Target, an MmcQ/YjbR family DNA-binding protein from Actinomycetota: MLGLDDLRAYANALPEVEEKTHFRLPSFAVRGEPFAGLERGETTAIVAVDRETAGAAVAEDPATYEEVWRNAGRPIWVGVRVRLASVPAERLRELVEAAWRNKAPNRVVAAYDAER

Starting antibody Fv: VH: QVQLQQSGPRLVRPSQTLSLTCAISGDSVSSSHRFWSWIRQSPSRGLEWLGRTYYDKKWYDDYAVSVKSRITVNPDTSRNQFTLQLNSVTPEDTALYYCARTPDLLFGPPHVFGYWGQGTLVTVSS VL: QSALTQPASVSGSPGQSITISCTGTSSDIGNLDLVSWYQQHPDKAPKVLLYEVDLRSSGVSSRFSGSKSGNTASLTISGLQAEDQADYHCSSYARGNFLVFGGGTKLTVL

A model of the two together, with the target as the first chain:
Amino acid sequence: MLGLDDLRAYANALPEVEEKTHFRLPSFAVRGEPFAGLERGETTAIVAVDRETAGAAVAEDPATYEEVWRNAGRPIWVGVRVRLASVPAERLRELVEAAWRNKAPNRVVAAYDAER
Amino acid sequence: QVQLQQSGPRLVRPSQTLSLTCAISGDSVSSSHRFWSWIRQSPSRGLEWLGRTYYDKKWYDDYAVSVKSRITVNPDTSRNQFTLQLNSVTPEDTALYYCARTPDLLFGPPHVFGYWGQGTLVTVSS
Amino acid sequence: QSALTQPASVSGSPGQSITISCTGTSSDIGNLDLVSWYQQHPDKAPKVLLYEVDLRSSGVSSRFSGSKSGNTASLTISGLQAEDQADYHCSSYARGNFLVFGGGTKLTVL
């Protein structure tokens, strides 16, 4: 079963990541842009992937993944909610990296890719 | 650190346009998932949300019904700031004006203001 | 004037607990969990204490707590301290109006 330590490990493996603590709920940002965090209750995480990535995840397993929107008078896309009890470890790692790529500056992503 | 620094005149005559500027440091006005708002405060009305601008693939504006016919909130990406214009002011528009930013939507809804400017007291009087 | 109703003033002694109410309608507080609370000291901008009824903002003491019942939200401050003397504002999303505030409550610590 995956939990906080797994999310933290996957996020901190990426460059320019800062962990923040908000009422004992960890969140992770790249250059000030949040891309992943735990929700209240700590059974789910939100990762800020694009709609295509979230849609693919939901199609794979709608019991594990859910699209997330916020109501601002109009729907605003946020990312995908992930159930930590059922998500495969490699898939969580992939989604965390996808969220980081979605939020990180292009130069940071390019530098990361060049070193691999 | 995000900081919001306000500027603009403190005295405006009735029927004129009130114009205020909010300069942003430690953030970009064009960053998505954060909303840039103007809020005013007076003894008779308390705090009153006036409107916002934000970027989400394009620019959006939303305005309070009470001022919708008179208000414009504009981003200025080249100076990293946003402005308030309130047309045809009356003494009823005398208030302490604040600019404010929401947190990122990952943390919660876009109706919370975690960052505020220092405030500008604007008097509308002849 | 304001869309949400708060008492004009509340007082308490150091160490006591006090509660400030914020009453709206079903179209804002009643059917939505989008109430926020702000503390404002004299000559300062408001500072968010709570959002989504009971979630504390970063760095806010656990002495501040929130709840909601029906159309009324409540802010409770336990272990009252002199520095808690300030104005307190509630706000909520209100369908059709985006955001509304209460009239504010002045807390005096005696």

The site centred on strands bearing the target's nonpolar Pro34, Phe35, Ala36 and Ile46. Around them lay His22, Phe23, Arg40 and the stretch from Arg70 to Val78. Below, binder residues are marked VH or VL and numbered sequentially along each chain; unmarked residues are the target's. Nothing here was measured; all structures and outcomes are predictions.

Step 1 combined VH L105I, VL S57P and VL F98G. VH Leu105 had rested against Arg70 and Ile76, while VL Ser57 grazed Phe23, and VL Phe98 grazed Ala72 and Gly73. The predicted outcome was no real change in binding, so the start remained the running best. The proline packed against Phe23, but the isoleucine lost the packing on Arg70, and such small changes may have cancelled.

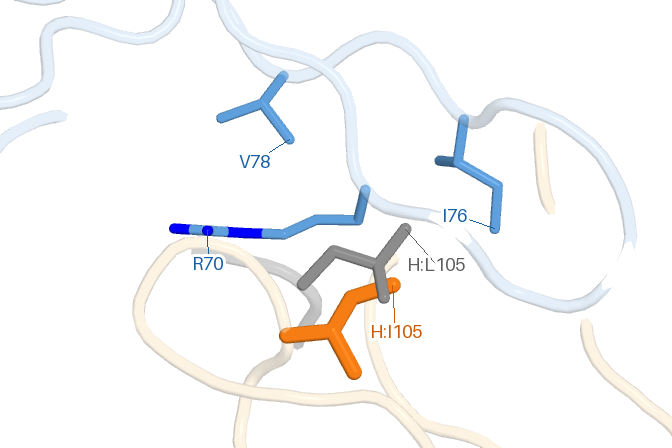
VH L105I, with the old side chain gray, the new one orange, and target Arg70, Ile76 and Val78 blue. Throughout, dashed lines are the polar contacts of just the one model drawn; the discussion ignores those that don't recur across predictions.

Step 2 repeated VH L105I and VL F98G, now with VH H33S. The histidine had hydrogen-bonded to Lys103 and the Trp77 backbone. Versus the running best, the variant was predicted to bind about equally well, and it was not kept. The serine lost those bonds, which suggested they were dispensable, though a new bond from VH Ser31 to Glu33 may have compensated.

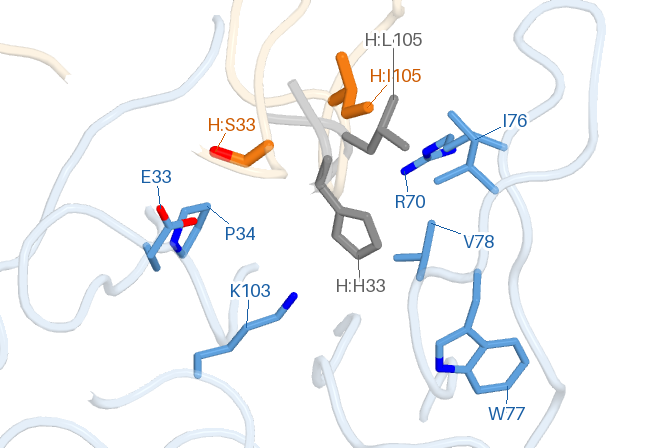
VH L105I and H33S, with target Glu33, Arg70, Trp77 and Lys103.

Step 3 made VL L55E in CDR-L2, where the leucine had leaned on Arg40. Under this mutation, predicted affinity moved upward, and it was carried forward. Glutamate kept the packing and added a salt bridge to Arg40. It probably suited arginine by meeting both its aliphatic stem and its charged tip.

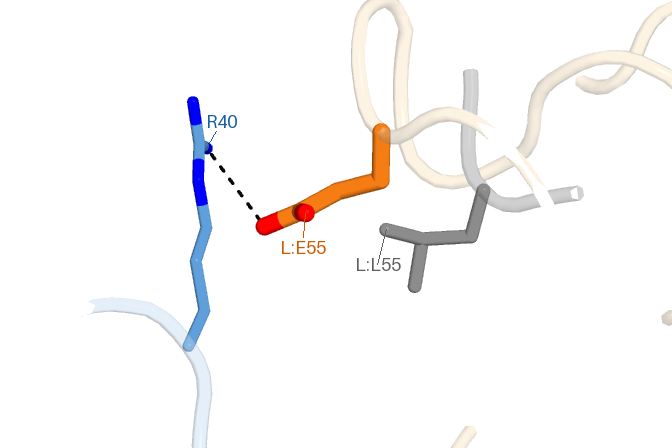
VL L55E beside target Arg40.

Step 4 brought VH F107N and H111F in CDR-H3, with VL L34Y. VH Phe107 had covered His22, Ser27 and Pro34; the others had no lasting contact. The variant was computed to outperform the running best and replaced it. Asparagine hydrogen-bonded to the backbone of Pro26 and Leu38, VH Phe111 settled on Asn71 and Ala72, and the tyrosine brushed Asn71. A small amide suits exposed backbone, but the added packing could also explain the gain.

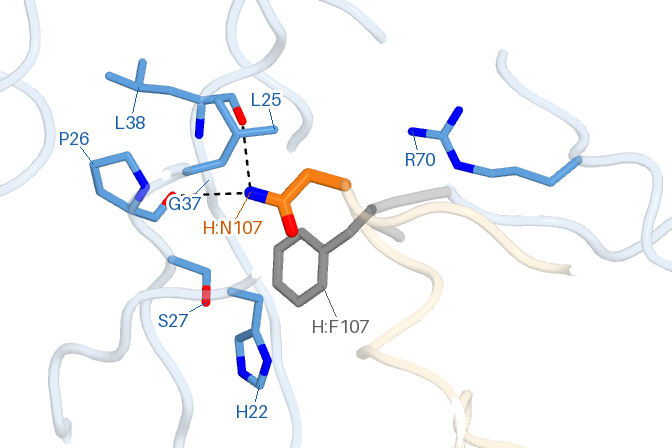
VH F107N among target His22, Pro26, Ser27 and Leu38.

Step 5 tried VH Y54A, VH F111L and VL Y93R. VH Tyr54 had bonded to Arg74 and touched Ile76, VH Phe111 had covered Asn71 and Ala72, and VL Tyr93 had skimmed Asn71 and Gly73. The modelled complex seemed more loosely bound, and the set was dropped. Alanine reached nothing and leucine kept only Ala72. Losing those rings probably outweighed the arginine's new hydrogen bond to Asn71.

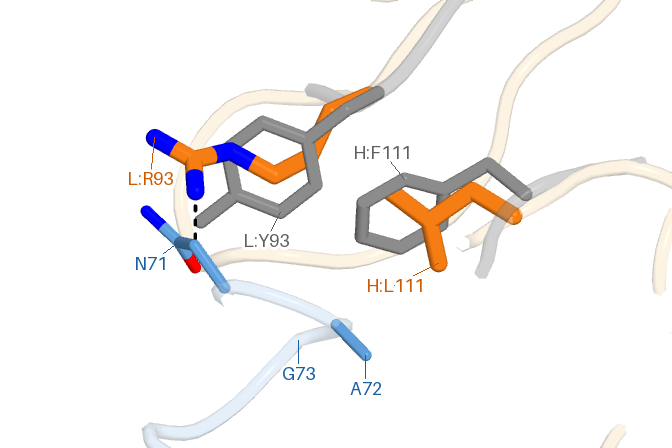
VH F111L and VL Y93R, with target Asn71, Ala72 and Gly73.

Step 6 made VH R52Y in CDR-H2, where arginine had bonded to the Ala72 backbone despite sitting near the positive Arg74. The predicted outcome was a large loss of binding. Tyrosine kept that bond and packed against Ala72, but the salt bridge from VH Asp62 to Arg74 disappeared, as did VL Phe98's contact with Gly73. The arginine may have been organizing its neighbours.

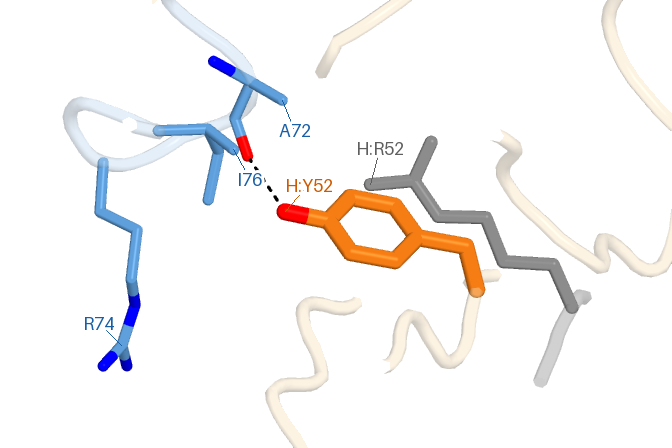
VH R52Y near target Ala72, Arg74 and Ile76.

Step 7 made the framework mutation VL Y51W. The tyrosine had lain against Phe23 and bonded to its backbone. The variant was expected to be about as good a binder as the running best, which stayed. Tryptophan spread across Phe23, Leu25 and Arg40 but gave up the hydrogen bond, apparently an even trade.

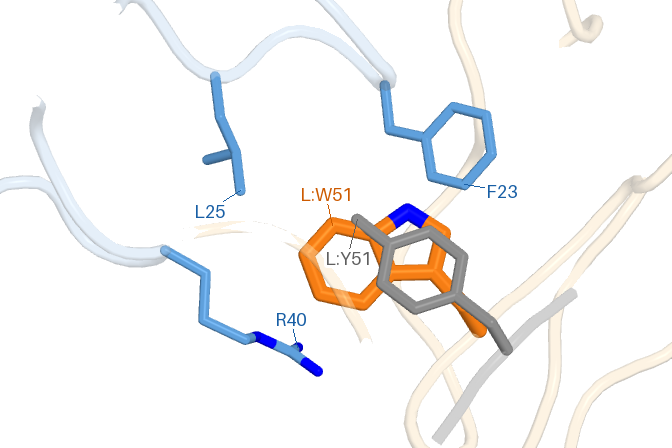
VL Y51W with target Phe23, Leu25 and Arg40.

Step 8 combined VH Y54F, D104H and N107H. The old residues had hydrogen-bonded to Arg74, His22, and the Pro26 and Leu38 backbone, respectively. Under these mutations, computed affinity moved downward. All those bonds went, while VH His104 bonded to Glu33 and VH His107 to Ser27. The new partners were probably poor substitutes, though no single mutation could be blamed.

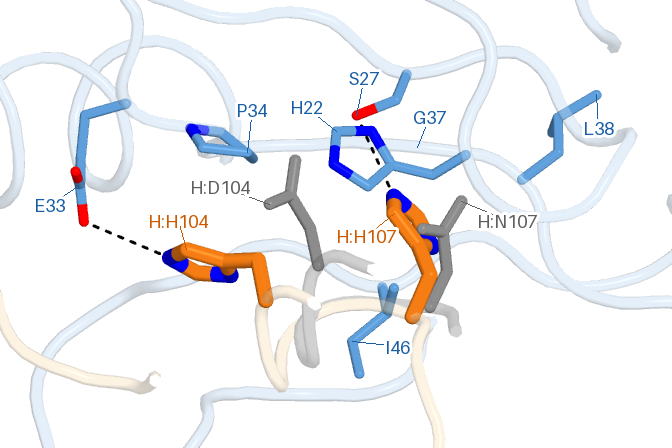
VH N107H and D104H, with target His22, Ser27, Glu33 and Pro34.

Step 9 tried VH D104S, L106V and V112M. The aspartate had engaged His22 and Pro34, the leucine the nonpolar centre, and the valine Phe23. The variant was predicted to underperform the running best by a wide margin. Methionine held Phe23, but serine lost His22 and VH Val106 no longer reached Phe35. The shorter side chains likely filled the site less well.

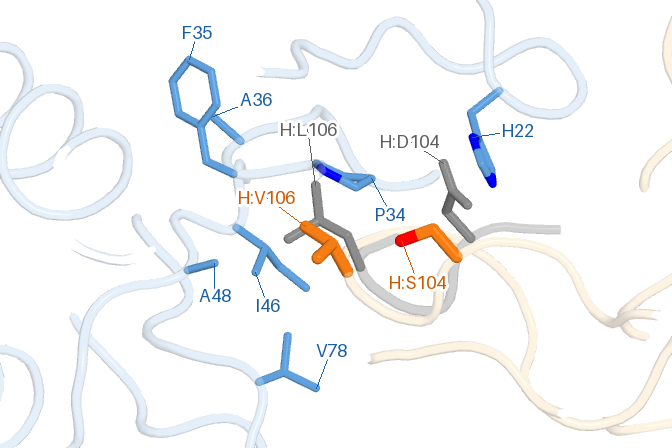
VH L106V and D104S, with target His22, Pro34, Phe35 and Ile46.

Step 10 brought VH Y60D, D104L and P110W, at positions that had touched Arg74, His22 and Ala72, respectively. The modelled complex seemed far more loosely bound. VH Asp60 formed a salt bridge with Arg74, but leucine found no stable partner and tryptophan lay on Arg70 instead of Ala72. Disturbing CDR-H3 may have cost more than the charge pair returned.

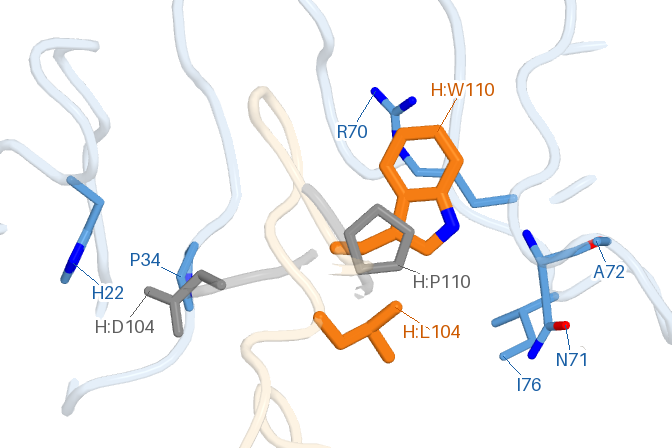
VH P110W and D104L, with target His22, Pro34, Arg70 and Ala72.

Step 11 combined VH S32R, VH L106Y and VL E55D. The serine had bonded to Glu33, the leucine had occupied the nonpolar centre, and the glutamate had paired with Arg40. The predicted outcome was a large loss of binding. No reliable pose emerged, so contacts could not explain it; a tyrosine too bulky for the centre was one possibility.

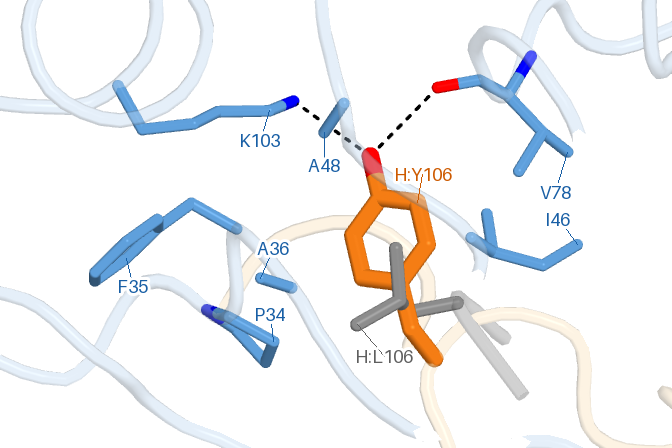
VH L106Y with target Pro34, Phe35, Ala36 and Ile46.

Step 12 tried VH R52Q, D104M and N107Q, replacing the hydrogen-bond partners of Ala72, His22, and Pro26 and Leu38. Versus the running best, this was predicted to be much the weaker binder. The pose shifted. VH Gln107 retained the backbone bonds, but VH Gln52 and VH Met104 made only glancing contact, so the trouble may have lain with them.

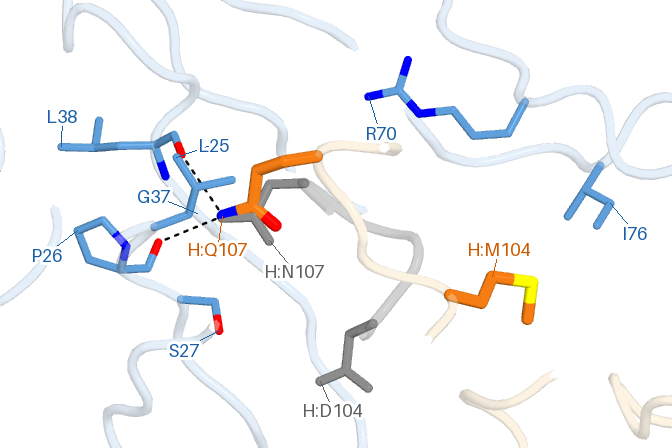
VH N107Q and D104M, with target Pro26, Leu38, Arg70 and Ile76.

Step 13 made VH H33G, VH D56N and VL S57L. By then these residues touched only lightly: the histidine at Trp77 and Lys103, the aspartate at Ile76, and the serine at Phe23 and Arg24. Predicted affinity moved upward, and the variant became the running best. Leucine packed against Phe23, glycine made no contact, and asparagine still grazed Ile76. Covering the aromatic ring plausibly helped, but the leucine was never tested alone, and proline had reached Phe23 in step 1 without a net gain.

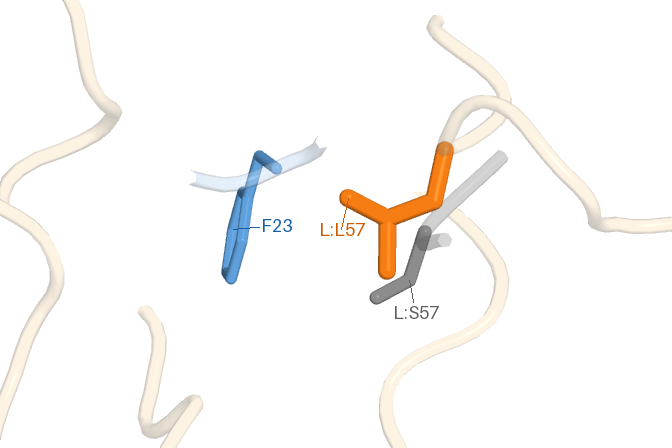
VL S57L beside target Phe23.

Step 14 combined VH S31N, VH N107I and VL F98T. The serine had skimmed Gly32 and Glu33, VH Asn107 had held the Pro26 and Leu38 backbone, and the phenylalanine had covered Gly73. The variant was computed to fall far short of the running best and could not be placed reliably. Isoleucine's side chain cannot hydrogen-bond, a possible cause that no contacts could confirm.

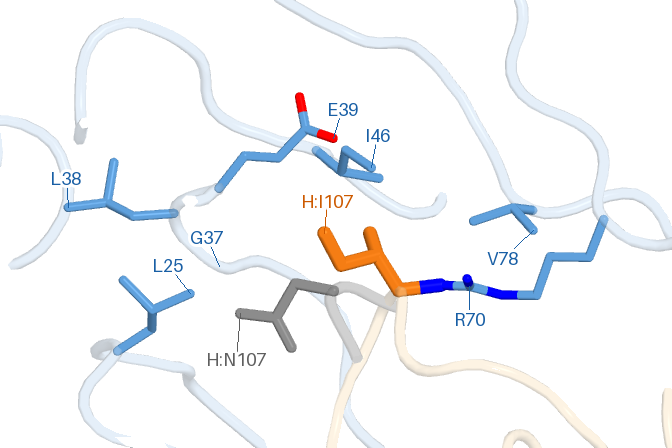
VH N107I with target Leu25, Gly37, Leu38 and Arg70.

Step 15 made VH R101V in CDR-H3, where arginine had only brushed His22. The modelled complex seemed more loosely bound. Valine made no contact, and bonds elsewhere were reshuffled, with VL Ser58 losing Arg24. The direct contacts explained little; the arginine may have supported the loop's shape.

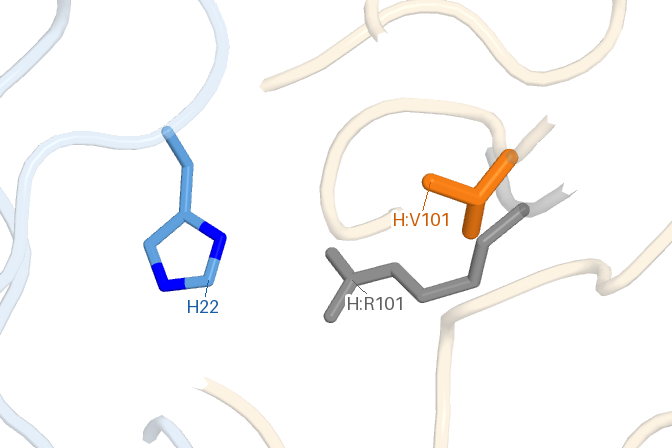
VH R101V near target His22.

Step 16 made VH N107K alone, replacing the amide bonded to Pro26 and Leu38. The predicted outcome was a large loss of binding, with no dependable pose. A long, charged side chain probably could not fit where the compact, neutral one had.

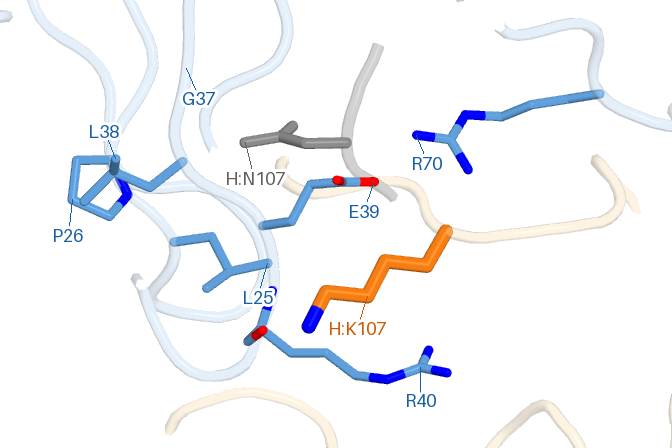
VH N107K laid onto the earlier design's pose, with target Pro26, Leu38, Arg40 and Arg70.

The best design came from step 13 and was predicted to bind far better than the start. It carried VH H33G, D56N, F107N and H111F, with VL L34Y, L55E and S57L.

Its sequence: VH: QVQLQQSGPRLVRPSQTLSLTCAISGDSVSSSGRFWSWIRQSPSRGLEWLGRTYYNKKWYDDYAVSVKSRITVNPDTSRNQFTLQLNSVTPEDTALYYCARTPDLLNGPPFVFGYWGQGTLVTVSS VL: QSALTQPASVSGSPGQSITISCTGTSSDIGNLDYVSWYQQHPDKAPKVLLYEVDERLSGVSSRFSGSKSGNTASLTISGLQAEDQADYHCSSYARGNFLVFGGGTKLTVL

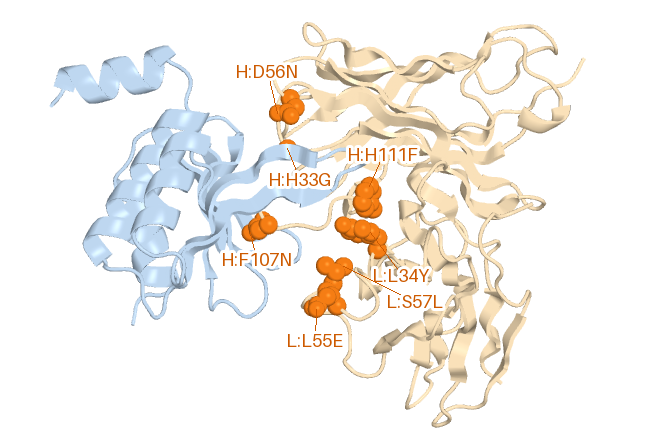
The final complex, with the target pale blue, the binder pale orange and side chains that differ from the start as orange spheres.

The predictions favored a CDR-H3 that mixed close packing with short polar side chains: VH Leu106 on the nonpolar centre, VH Asp104 at His22, VH Asn107 on the Pro26 and Leu38 backbone, and VH Phe111 over Asn71 and Ala72. Around it, they favored VH Arg52 and VH Tyr54 at the Ala72 to Arg74 loop, nonpolar cover such as VL Leu57 for Phe23, and VL Glu55 against Arg40, the only gain traced to a single mutation. They disfavored lysine at VH 107, tyrosine at VH 52 and valine at VH 101, each tested alone. Less certainly, since the mutations came in groups, they argued against resizing VH Leu106, replacing VH Asp104 or VH Tyr54, and giving up established hydrogen bonds for new contacts.